# Side-chain preferences at the interface between an antibody Fv and an HMA domain

## The starting interface

The starting design is an antibody Fv that sits across helices and neighbouring loops of an HMA domain-containing protein from a Nitrospirota bacterium. Every structure and every effect on binding described here is a computational prediction, not a measurement. Residues are numbered sequentially along each chain.

Target sequence: MAEIIIQIEGMECGHCAKEVSEALSGINGARKIRISLEKAFARIVFDESVTGADQMIGALDAIGFKAVLSDS

Starting design: VH: QVQLVQSGAEVKKPGASVKVSCKASGYTSRNSVISWVRQAPGQGIEWMGWILPYNGNTNYAQKVQGRVTMTTDRSTSTAYMDLRSLRSDDTAVYYCARDRFSSYGGEWGLVGMYVWGQGTTVTVSS VL: DVVMTQSPLSLPVTLGQPASISCRSSQSLLASDGNNLLNWFQQRPGQSPRRLIYKASYRISGVPDRFSGSGSGTDFTLKISRVEAEDVGFYYCMQNLQLPLTFGGGTKVEIK

Structure prediction before any mutation:
Amino acid sequence: MAEIIIQIEGMECGHCAKEVSEALSGINGARKIRISLEKAFARIVFDESVTGADQMIGALDAIGFKAVLSDS
Amino acid sequence: QVQLVQSGAEVKKPGASVKVSCKASGYTSRNSVISWVRQAPGQGIEWMGWILPYNGNTNYAQKVQGRVTMTTDRSTSTAYMDLRSLRSDDTAVYYCARDRFSSYGGEWGLVGMYVWGQGTTVTVSS
Amino acid sequence: DVVMTQSPLSLPVTLGQPASISCRSSQSLLASDGNNLLNWFQQRPGQSPRRLIYKASYRISGVPDRFSGSGSGTDFTLKISRVEAEDVGFYYCMQNLQLPLTFGGGTKVEIK
């Protein structure tokens, strides 16, 4: 199991956070997803043998949210 | 939820109007839109326009300009498409779809109708 | 308006064999960031369309890997490497470079 934080541009309301959460939850291997609307990030626990950051960023890109790995 | 929920089938006479509803949250987002498309029996898909629920702005396809009104009701999280002066060639399945604006190298455009309603059949018979 | 032309209109295919659908646009779909703004949708009988491919070649999460998109500029292809019974239905390309959003005329995939 691995964990990453991604910073998400354009996540400005509860509905946006819901869409982000749903898109990430649809990724095979994603386990726990925590959204901070206030801090504009998602924290994801996942199986790194199945998925990775590129798939997560891609899933958000497909619905119009730009995301990058967080340096924090 | 992932699927949008639309109102039920309608049968109308020429000259009447129809108002199709689409339950879709997200009305506080500046970039989230509801697009409407239609598909006549045995035909392809035609985009009719979008509404931006955040401020009520619309963009209508020229073919339906003047006959269509798209609105939202934030209190019920519902979008509406009202098509007037119905003709037999308006017979179609009408879909609402969630879309959003995003940036493509400094340009803004839609990302491509990523969540759809179940469809509402409208039959206009003379 | 950007005109989208699909071929073939009907594509009977033997189960387990590949299928290929062409989409041509009347102008380049290349955006200033280098992405081709072309989508592929599948519509199974009696269902709403669903998006399979965006930006010409990126598969939507959950779409089987037998579906692939390719092409650039004005010429695009959707391939199904081994057609399964559940792949029966209509396939549409759609450009999202500019309004109005425009679709190809559709391709009916059926098992022969």
């Amino acid at each position: 199991m691995a964990e990453i934080i991604i910073q998400i541009e354009g996540m400005e309301c509860g509905h946006c956070a819901k869409e982000v959460s749903e898109a990430l939850s649809g990724i095979n291997g994603a386990r726990k997803i925590r959204i901070s609307l206030e801090k504009a990030f998602a924290r994801i626990v996942f199986d790194e043998s199945v998925t990775g950051a590129d798939q997560m960023i891609g899933a958000l890109d497909a619905i119009g949210f730009k995301a990058v790995l967080s340096d924090s | 939820q992932v699927q949008l929920v639309q109102s039920g089938a309608e049968v109308k006479k020429p000259g009447a109007s129809v108002k199709v509803s689409c339950k879709a949250s997200g009305y506080t987002s500046r970039n989230s839109v509801i697009s409407w498309v239609r598909q006549a029996p045995g035909q392809g898909i035609e985009w009719m326009g979008w509404i931006l629920p955040y401020n009520g702005n619309t963009n209508y396809a020229q073919k339906v300009q003047g006959r269509v009104t798209m609105t939202t009701d934030r209190s019920t999280s519902t979008a509406y498409m009202d098509l007037r002066s119905l003709r037999s060639d308006d017979t179609a399945v009408y879909y609402c779809a969630r879309d959003r604006f995003s940036s493509y190298g400094g340009e803004w455009g839609l990302v491509g109708m990523y969540v759809w309603g179940q469809g509402t059949t409208v039959t206009v018979s003379s | 308006d950007v005109v989208m032309t699909q071929s073939p209109l009907s594509l009977p295919v033997t189960l387990g064999q590949p299928a290929s659908i062409s989409c041509r646009s009347s102008q380049s779909l290349l955006a200033s960031d280098g992405n081709n703004l072309l989508n592929w949708f599948q519509q199974r009988p009696g269902q709403s369309p669903r998006r399979l491919i965006y930006k010409a070649s990126y598969r939507i999460s959950g779409v089987p890997d037998r579906f692939s998109g390719s092409g650039s500029g004005t010429d695009f292809t959707l391939k199904i490497s081994r057609v399964e019974a559940e792949d029966v239905g209509f396939y549409y390309c759609m450009q999202n470079l500019q309004l109005p959003l425009t679709f190809g005329g559709g391709t009916k995939v059926e098992i022969k």

CDR-H3 occupies the centre of the site. Heavy Arg100, Ser102, Val111 and Tyr114 together cover target Ile63, Gly64 and Phe65, where a helix runs into a loop, while heavy Arg98 and Tyr114 engage target Glu19. Light Arg51, Tyr54 and Lys55 meet the helix bearing target Gly58, Asp61 and Ala62. Elsewhere, heavy Ser25 and Arg30 form hydrogen bonds with target His15 and Glu12, respectively.

## The heavy-chain loops and the light chain opposite target Asp61

Trial 1 introduces heavy N57S in CDR-H2, where the asparagine has no lasting contact with the target. The predicted effect is positive, and the mutation enters the baseline. The serine makes no stable contact either, although heavy Arg100 gains a salt bridge to target Glu19. An indirect effect is possible, but the local contacts do not explain the gain.

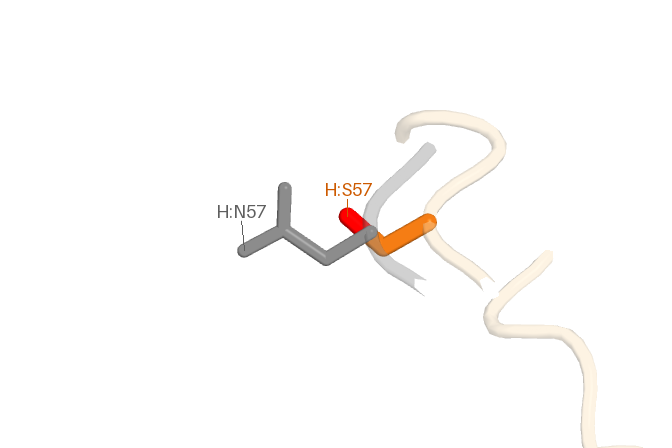
Heavy N57S, with the old side chain in gray and the new in orange; target residues, blue in the close-ups, are too distant to appear here. In every panel, a dashed line is a polar contact in that particular model; the description keeps to bonds found in a majority of the models.

Trial 2 makes light Y54M. This framework tyrosine lies against target Asp61 and Ala62, and hydrogen-bonds to Asp61 and the backbone of target Gly58. Predicted affinity falls, and the tyrosine stays. Methionine preserves the packing but has no hydroxyl, and the missing hydrogen bonds probably account for the cost. Among other shifts, light Lys55 comes close to the like charge of target Lys66.

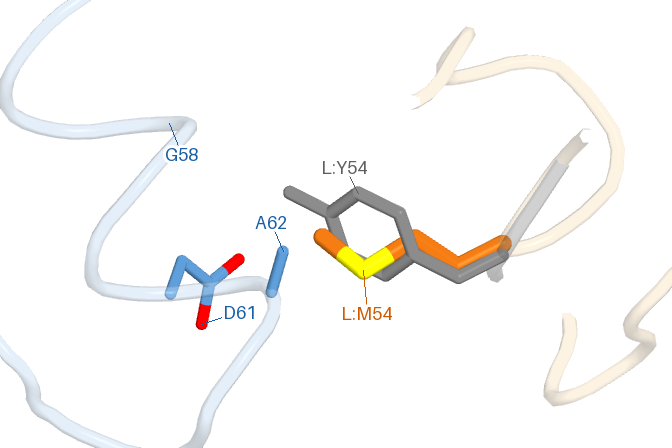
Light Y54M beside target Gly58, Asp61 and Ala62.

In trial 3, heavy G26D adds an acidic side chain to a CDR-H1 position that only grazes target His15. The variant ranks worse and is set aside. Aspartate makes the same marginal contact, and heavy Arg98 gains a salt bridge to target Glu19, so the interface offers no clear explanation. The loop may depend on the backbone freedom of glycine.

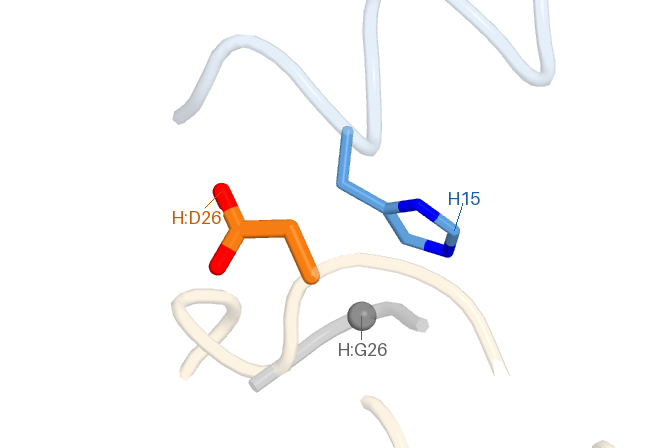
Heavy G26D with target His15.

Trial 4 tests heavy S103N in CDR-H3, where the serine hydrogen-bonds through its backbone to target Lys66. Predicted affinity is essentially unchanged, and the baseline keeps serine. Asparagine forms the same bond, as is reasonable for an interaction that does not involve the binder's side chain.

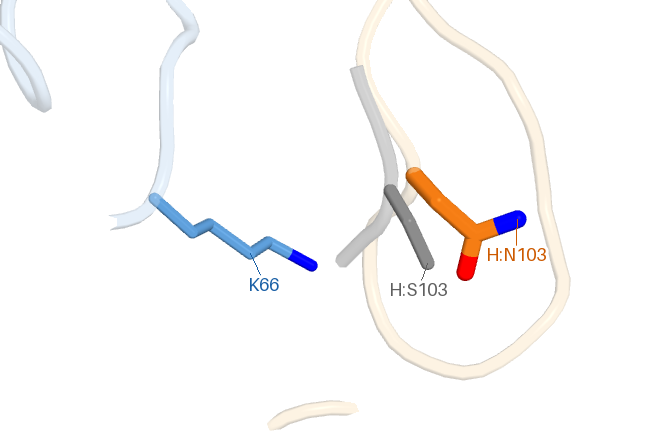
Heavy S103N next to target Lys66.

Trial 5 makes heavy S29R in CDR-H1, replacing a serine in glancing contact with target Glu12, Cys13, His15 and Cys16. The mutation is strongly disfavored by the calculation and is dropped. Arginine rests against these cysteines and forms a salt bridge to target Glu19. However, heavy Tyr114 loses its packing against that glutamate, and heavy Ser102 loses its hydrogen bond to the backbone of target Gly64. The long side chain seems to gain its contacts by disturbing the seating of CDR-H3.

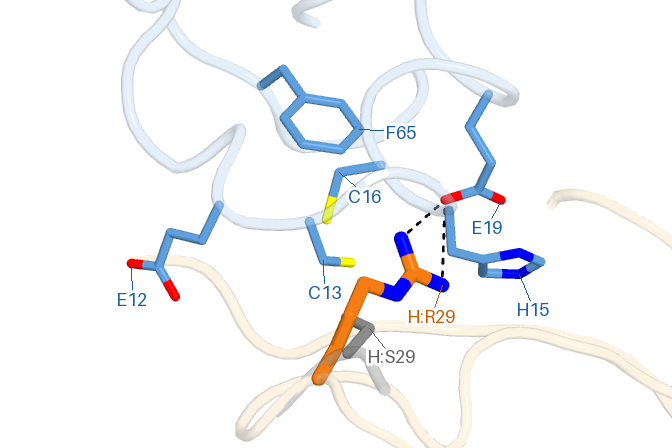
Heavy S29R among target Glu12, Cys13, His15, Cys16, Glu19 and Phe65.

In trial 6, light K55Y replaces the CDR-L2 lysine that forms a salt bridge with target Asp61. The variant is expected to be a weaker binder, so lysine is retained. Tyrosine leans against Asp61 and hydrogen-bonds to both it and target Lys66, but light Tyr54 loses its own bond to Asp61. Heavy Arg100 and Ser102 also lose polar contacts, to target Glu19 and Gly64 respectively. A neutral ring appears to be a poor substitute for a positive charge facing this aspartate.

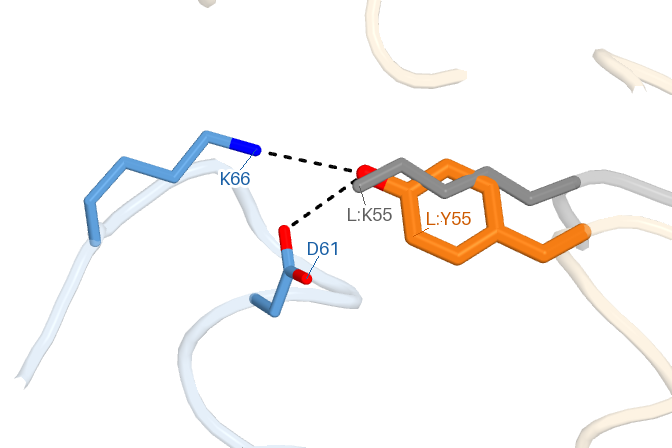
Light K55Y with target Asp61 and Lys66.

## CDR-H3 and the target segment from Gly58 to Lys66

Trial 7 introduces heavy S102R, at a serine that touches target Gly64 and hydrogen-bonds to its backbone. Predicted affinity rises, and this variant becomes the baseline. Arginine still lies against Gly64 but now reaches target Asp61, forming a salt bridge with its side chain and a hydrogen bond with its backbone. Length and positive charge probably act together, giving the heavy chain access to an acid that the light chain already engages.

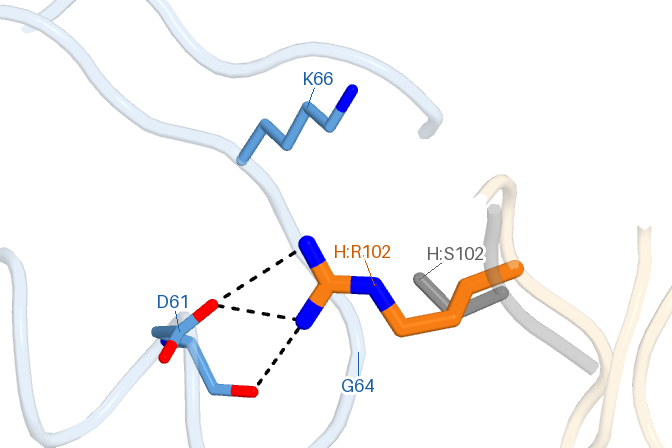
Heavy S102R alongside target Asp61, Gly64 and Lys66.

Trial 8 applies light Y54M to this new baseline, in which the tyrosine still hydrogen-bonds to target Gly58 and Asp61 and rests against Asp61 and Ala62. The predicted effect is negative, and the mutation is not kept. Methionine again retains only the packing, and heavy Arg102 loses its bond to the backbone of target Asp61. Agreement across both backgrounds supports a role for the tyrosine hydroxyl, although the ring may contribute too.

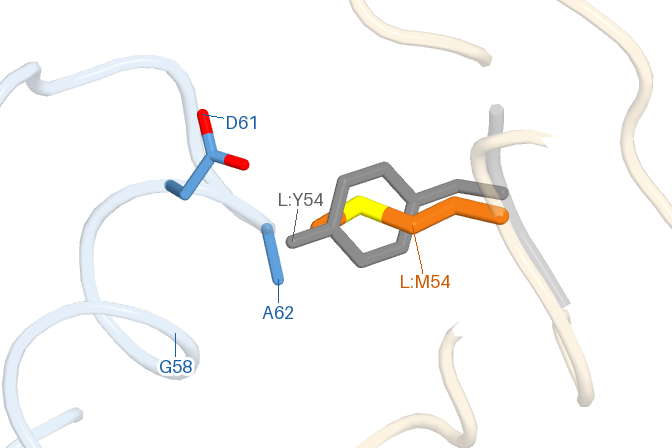
Light Y54M facing target Gly58, Asp61 and Ala62.

Trial 9 makes heavy Y114R. The tyrosine lies against target Glu19 and Ile63 and hydrogen-bonds to the glutamate. The variant ranks far worse, leaving the baseline in place. No reliable binding arrangement emerges, so the arginine's contacts cannot be described. One plausible reading is that a positive charge near target Glu19 cannot replace the packing of an aromatic ring.

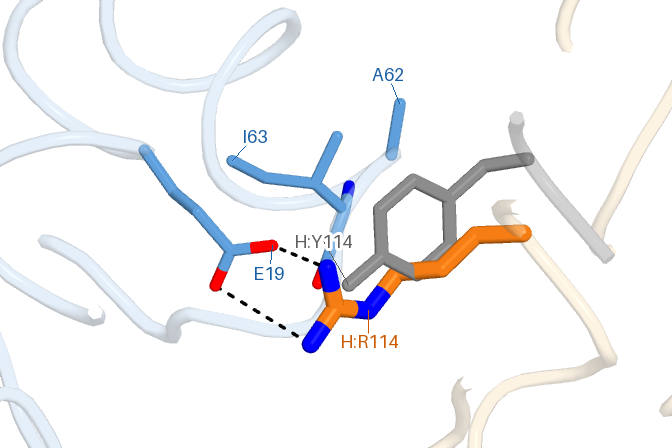
Heavy Y114R with target Glu19, Ala62 and Ile63.

In trial 10, heavy R100L replaces an arginine that runs along target Ile63, Gly64 and Phe65, hydrogen-bonds to the Ile63 backbone and pairs with target Glu19. Predicted affinity falls sharply, and arginine stays. The modelled complex is too uncertain to assign contacts to leucine. Being shorter and nonpolar, it presumably cannot combine packing with polar interactions as arginine does.

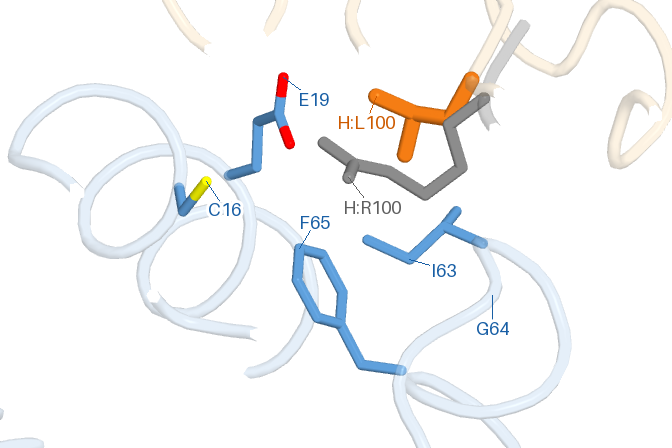
Heavy R100L among target Cys16, Glu19, Ile63, Gly64 and Phe65.

Trial 11 tests heavy V111F, where valine sits against target Ile63. The variant is expected to be a much weaker binder and is discarded. Phenylalanine touches both Ile63 and target Gly64, and heavy Ser103 gains hydrogen bonds to target Glu9. Yet heavy Arg100 and Tyr114 lose their packing against target Ile63, and heavy Arg102 loses its bond to the backbone of target Asp61. The larger ring probably crowds its neighbours out of position.

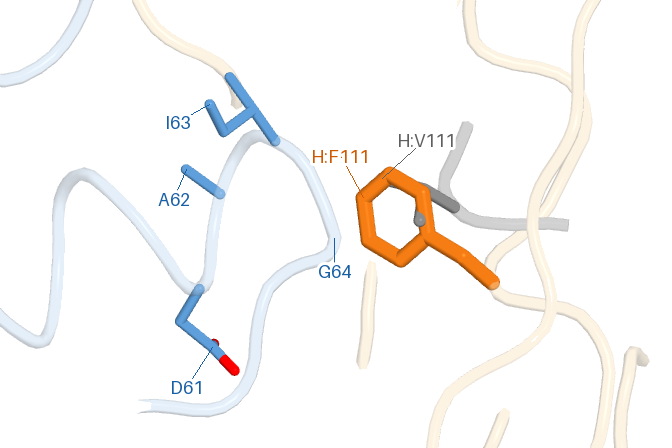
Heavy V111F beside target Asp61, Ala62, Ile63 and Gly64.

Trial 12 introduces heavy S103E, at a serine that now only brushes target Lys66. The calculation is about neutral, and the baseline is unchanged. Glutamate finds no persistent partner on the target, despite the nearby lysine. Together with the asparagine variant, this suggests that the side chain here contributes little.

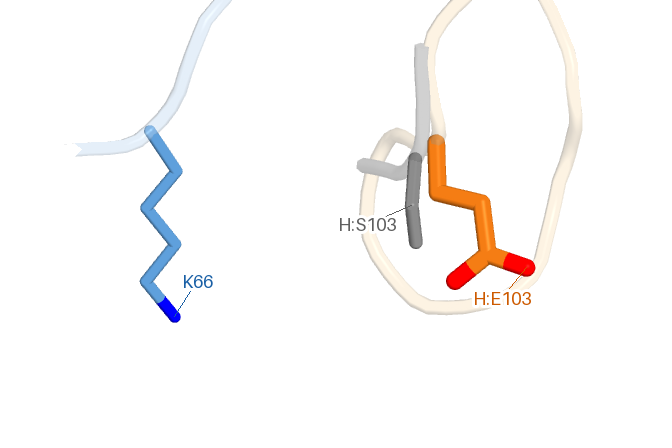
Heavy S103E with target Lys66.

## CDR-L2 and the base of CDR-H3

Trial 13 makes light S61Y in CDR-L2, where serine scarcely reaches target Ile27. The mutation is favored by the calculation and joins the baseline. Tyrosine settles against Ile27 and hydrogen-bonds to the backbone of target Asn28. It seems to extend the interface onto this loop, supplying nonpolar surface and a polar contact without displacing other interactions.

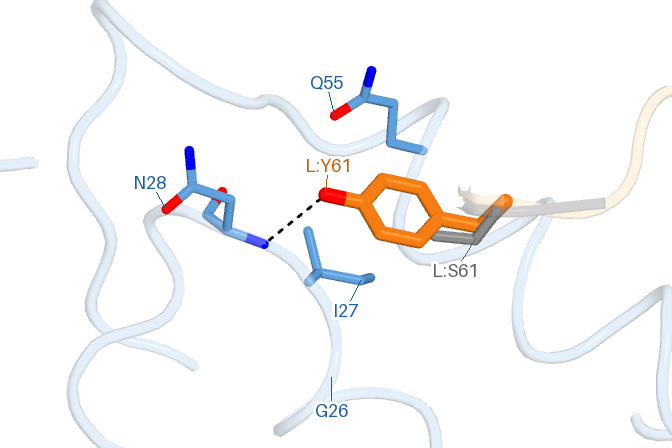
Light S61Y near target Gly26, Ile27, Asn28 and Gln55.

In trial 14, heavy R98K exchanges one basic residue for another, at a position now in only faint contact with target His15 and Glu19. The variant ranks worse and is not carried forward. Lysine forms a salt bridge to Glu19, but packing is lost between heavy Tyr114 and that glutamate, and between heavy Thr28 and target Cys13. These losses may outweigh the new charge pair.

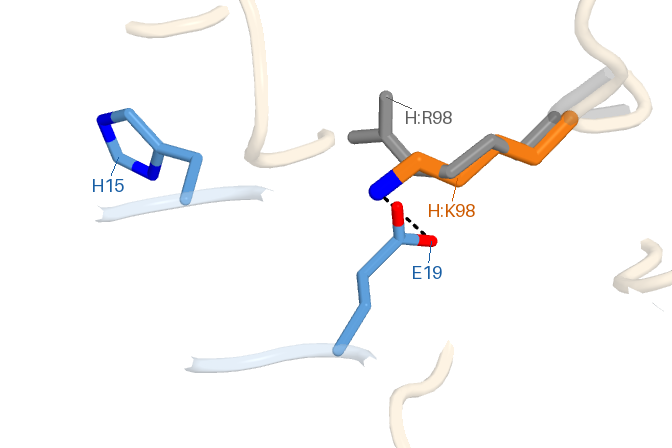
Heavy R98K with target His15 and Glu19.

Trial 15 applies heavy Y114R to the current baseline, where the tyrosine still contacts target Ile63 and hydrogen-bonds to target Glu19. The predicted effect is strongly negative, and tyrosine is retained. Arginine touches Ile63 but does not engage Glu19, despite their opposite charges. Heavy Thr28 and Asn31 also lose their contacts with target Cys13 and Glu12, respectively. As in trial 9, the shape and hydroxyl of tyrosine appear to matter more than charge.

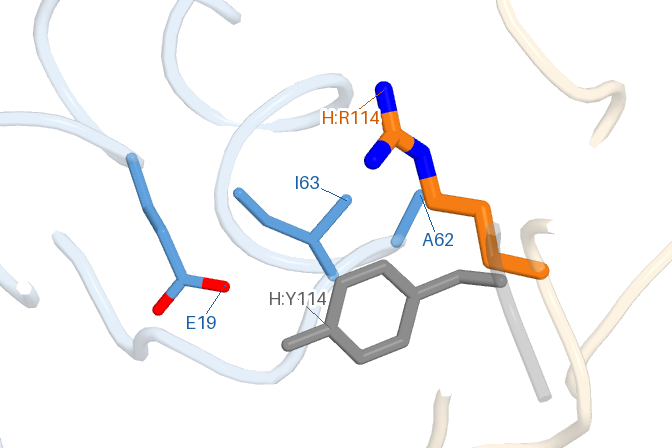
Heavy Y114R alongside target Glu19, Ala62 and Ile63.

## The interface as a whole

The best design carries heavy N57S, heavy S102R and light S61Y. It ranks far better than the starting Fv, and its interface is predicted with confidence.

Final design: VH: QVQLVQSGAEVKKPGASVKVSCKASGYTSRNSVISWVRQAPGQGIEWMGWILPYNGSTNYAQKVQGRVTMTTDRSTSTAYMDLRSLRSDDTAVYYCARDRFRSYGGEWGLVGMYVWGQGTTVTVSS VL: DVVMTQSPLSLPVTLGQPASISCRSSQSLLASDGNNLLNWFQQRPGQSPRRLIYKASYRIYGVPDRFSGSGSGTDFTLKISRVEAEDVGFYYCMQNLQLPLTFGGGTKVEIK

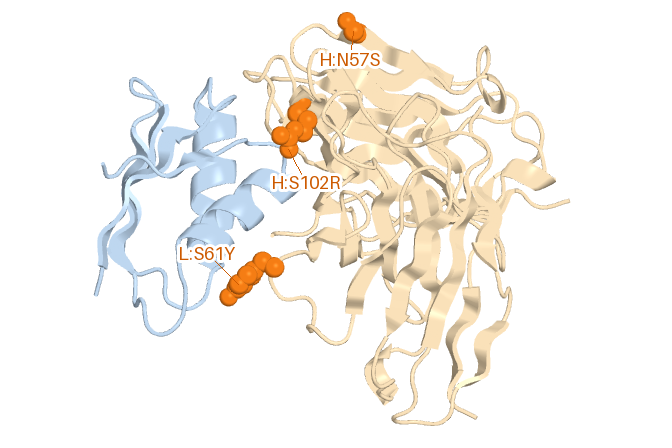
The whole final complex, with the target in pale blue, the binder in pale orange and the side chains that differ from the start as orange spheres.

The predictions favor a closely fitted CDR-H3 over target Ile63, Gly64 and Phe65. This means a long, basic arginine at heavy 100, a compact valine at heavy 111, and a tyrosine at heavy 114 that also hydrogen-bonds to target Glu19. Around target Asp61, they favor positive charge from heavy Arg102 and light Lys55, together with the hydroxyl of light Tyr54. At the edge, they favor a tyrosine at light 61 that reaches target Ile27 and Asn28. Serine is preferred at heavy 57 for no evident structural reason, while heavy 103 tolerates each polar residue tried.

The predictions argue against added bulk at heavy 29 or 111, aspartate at heavy 26, and loss of the tyrosines or basic residues that carry the interface. They also caution against pursuing target Glu19 with charge alone: arginine at heavy 29 and lysine at heavy 98 each form a salt bridge to it, yet both disturb existing contacts and lower predicted affinity. The calculation favors new contacts that leave the surrounding interface intact.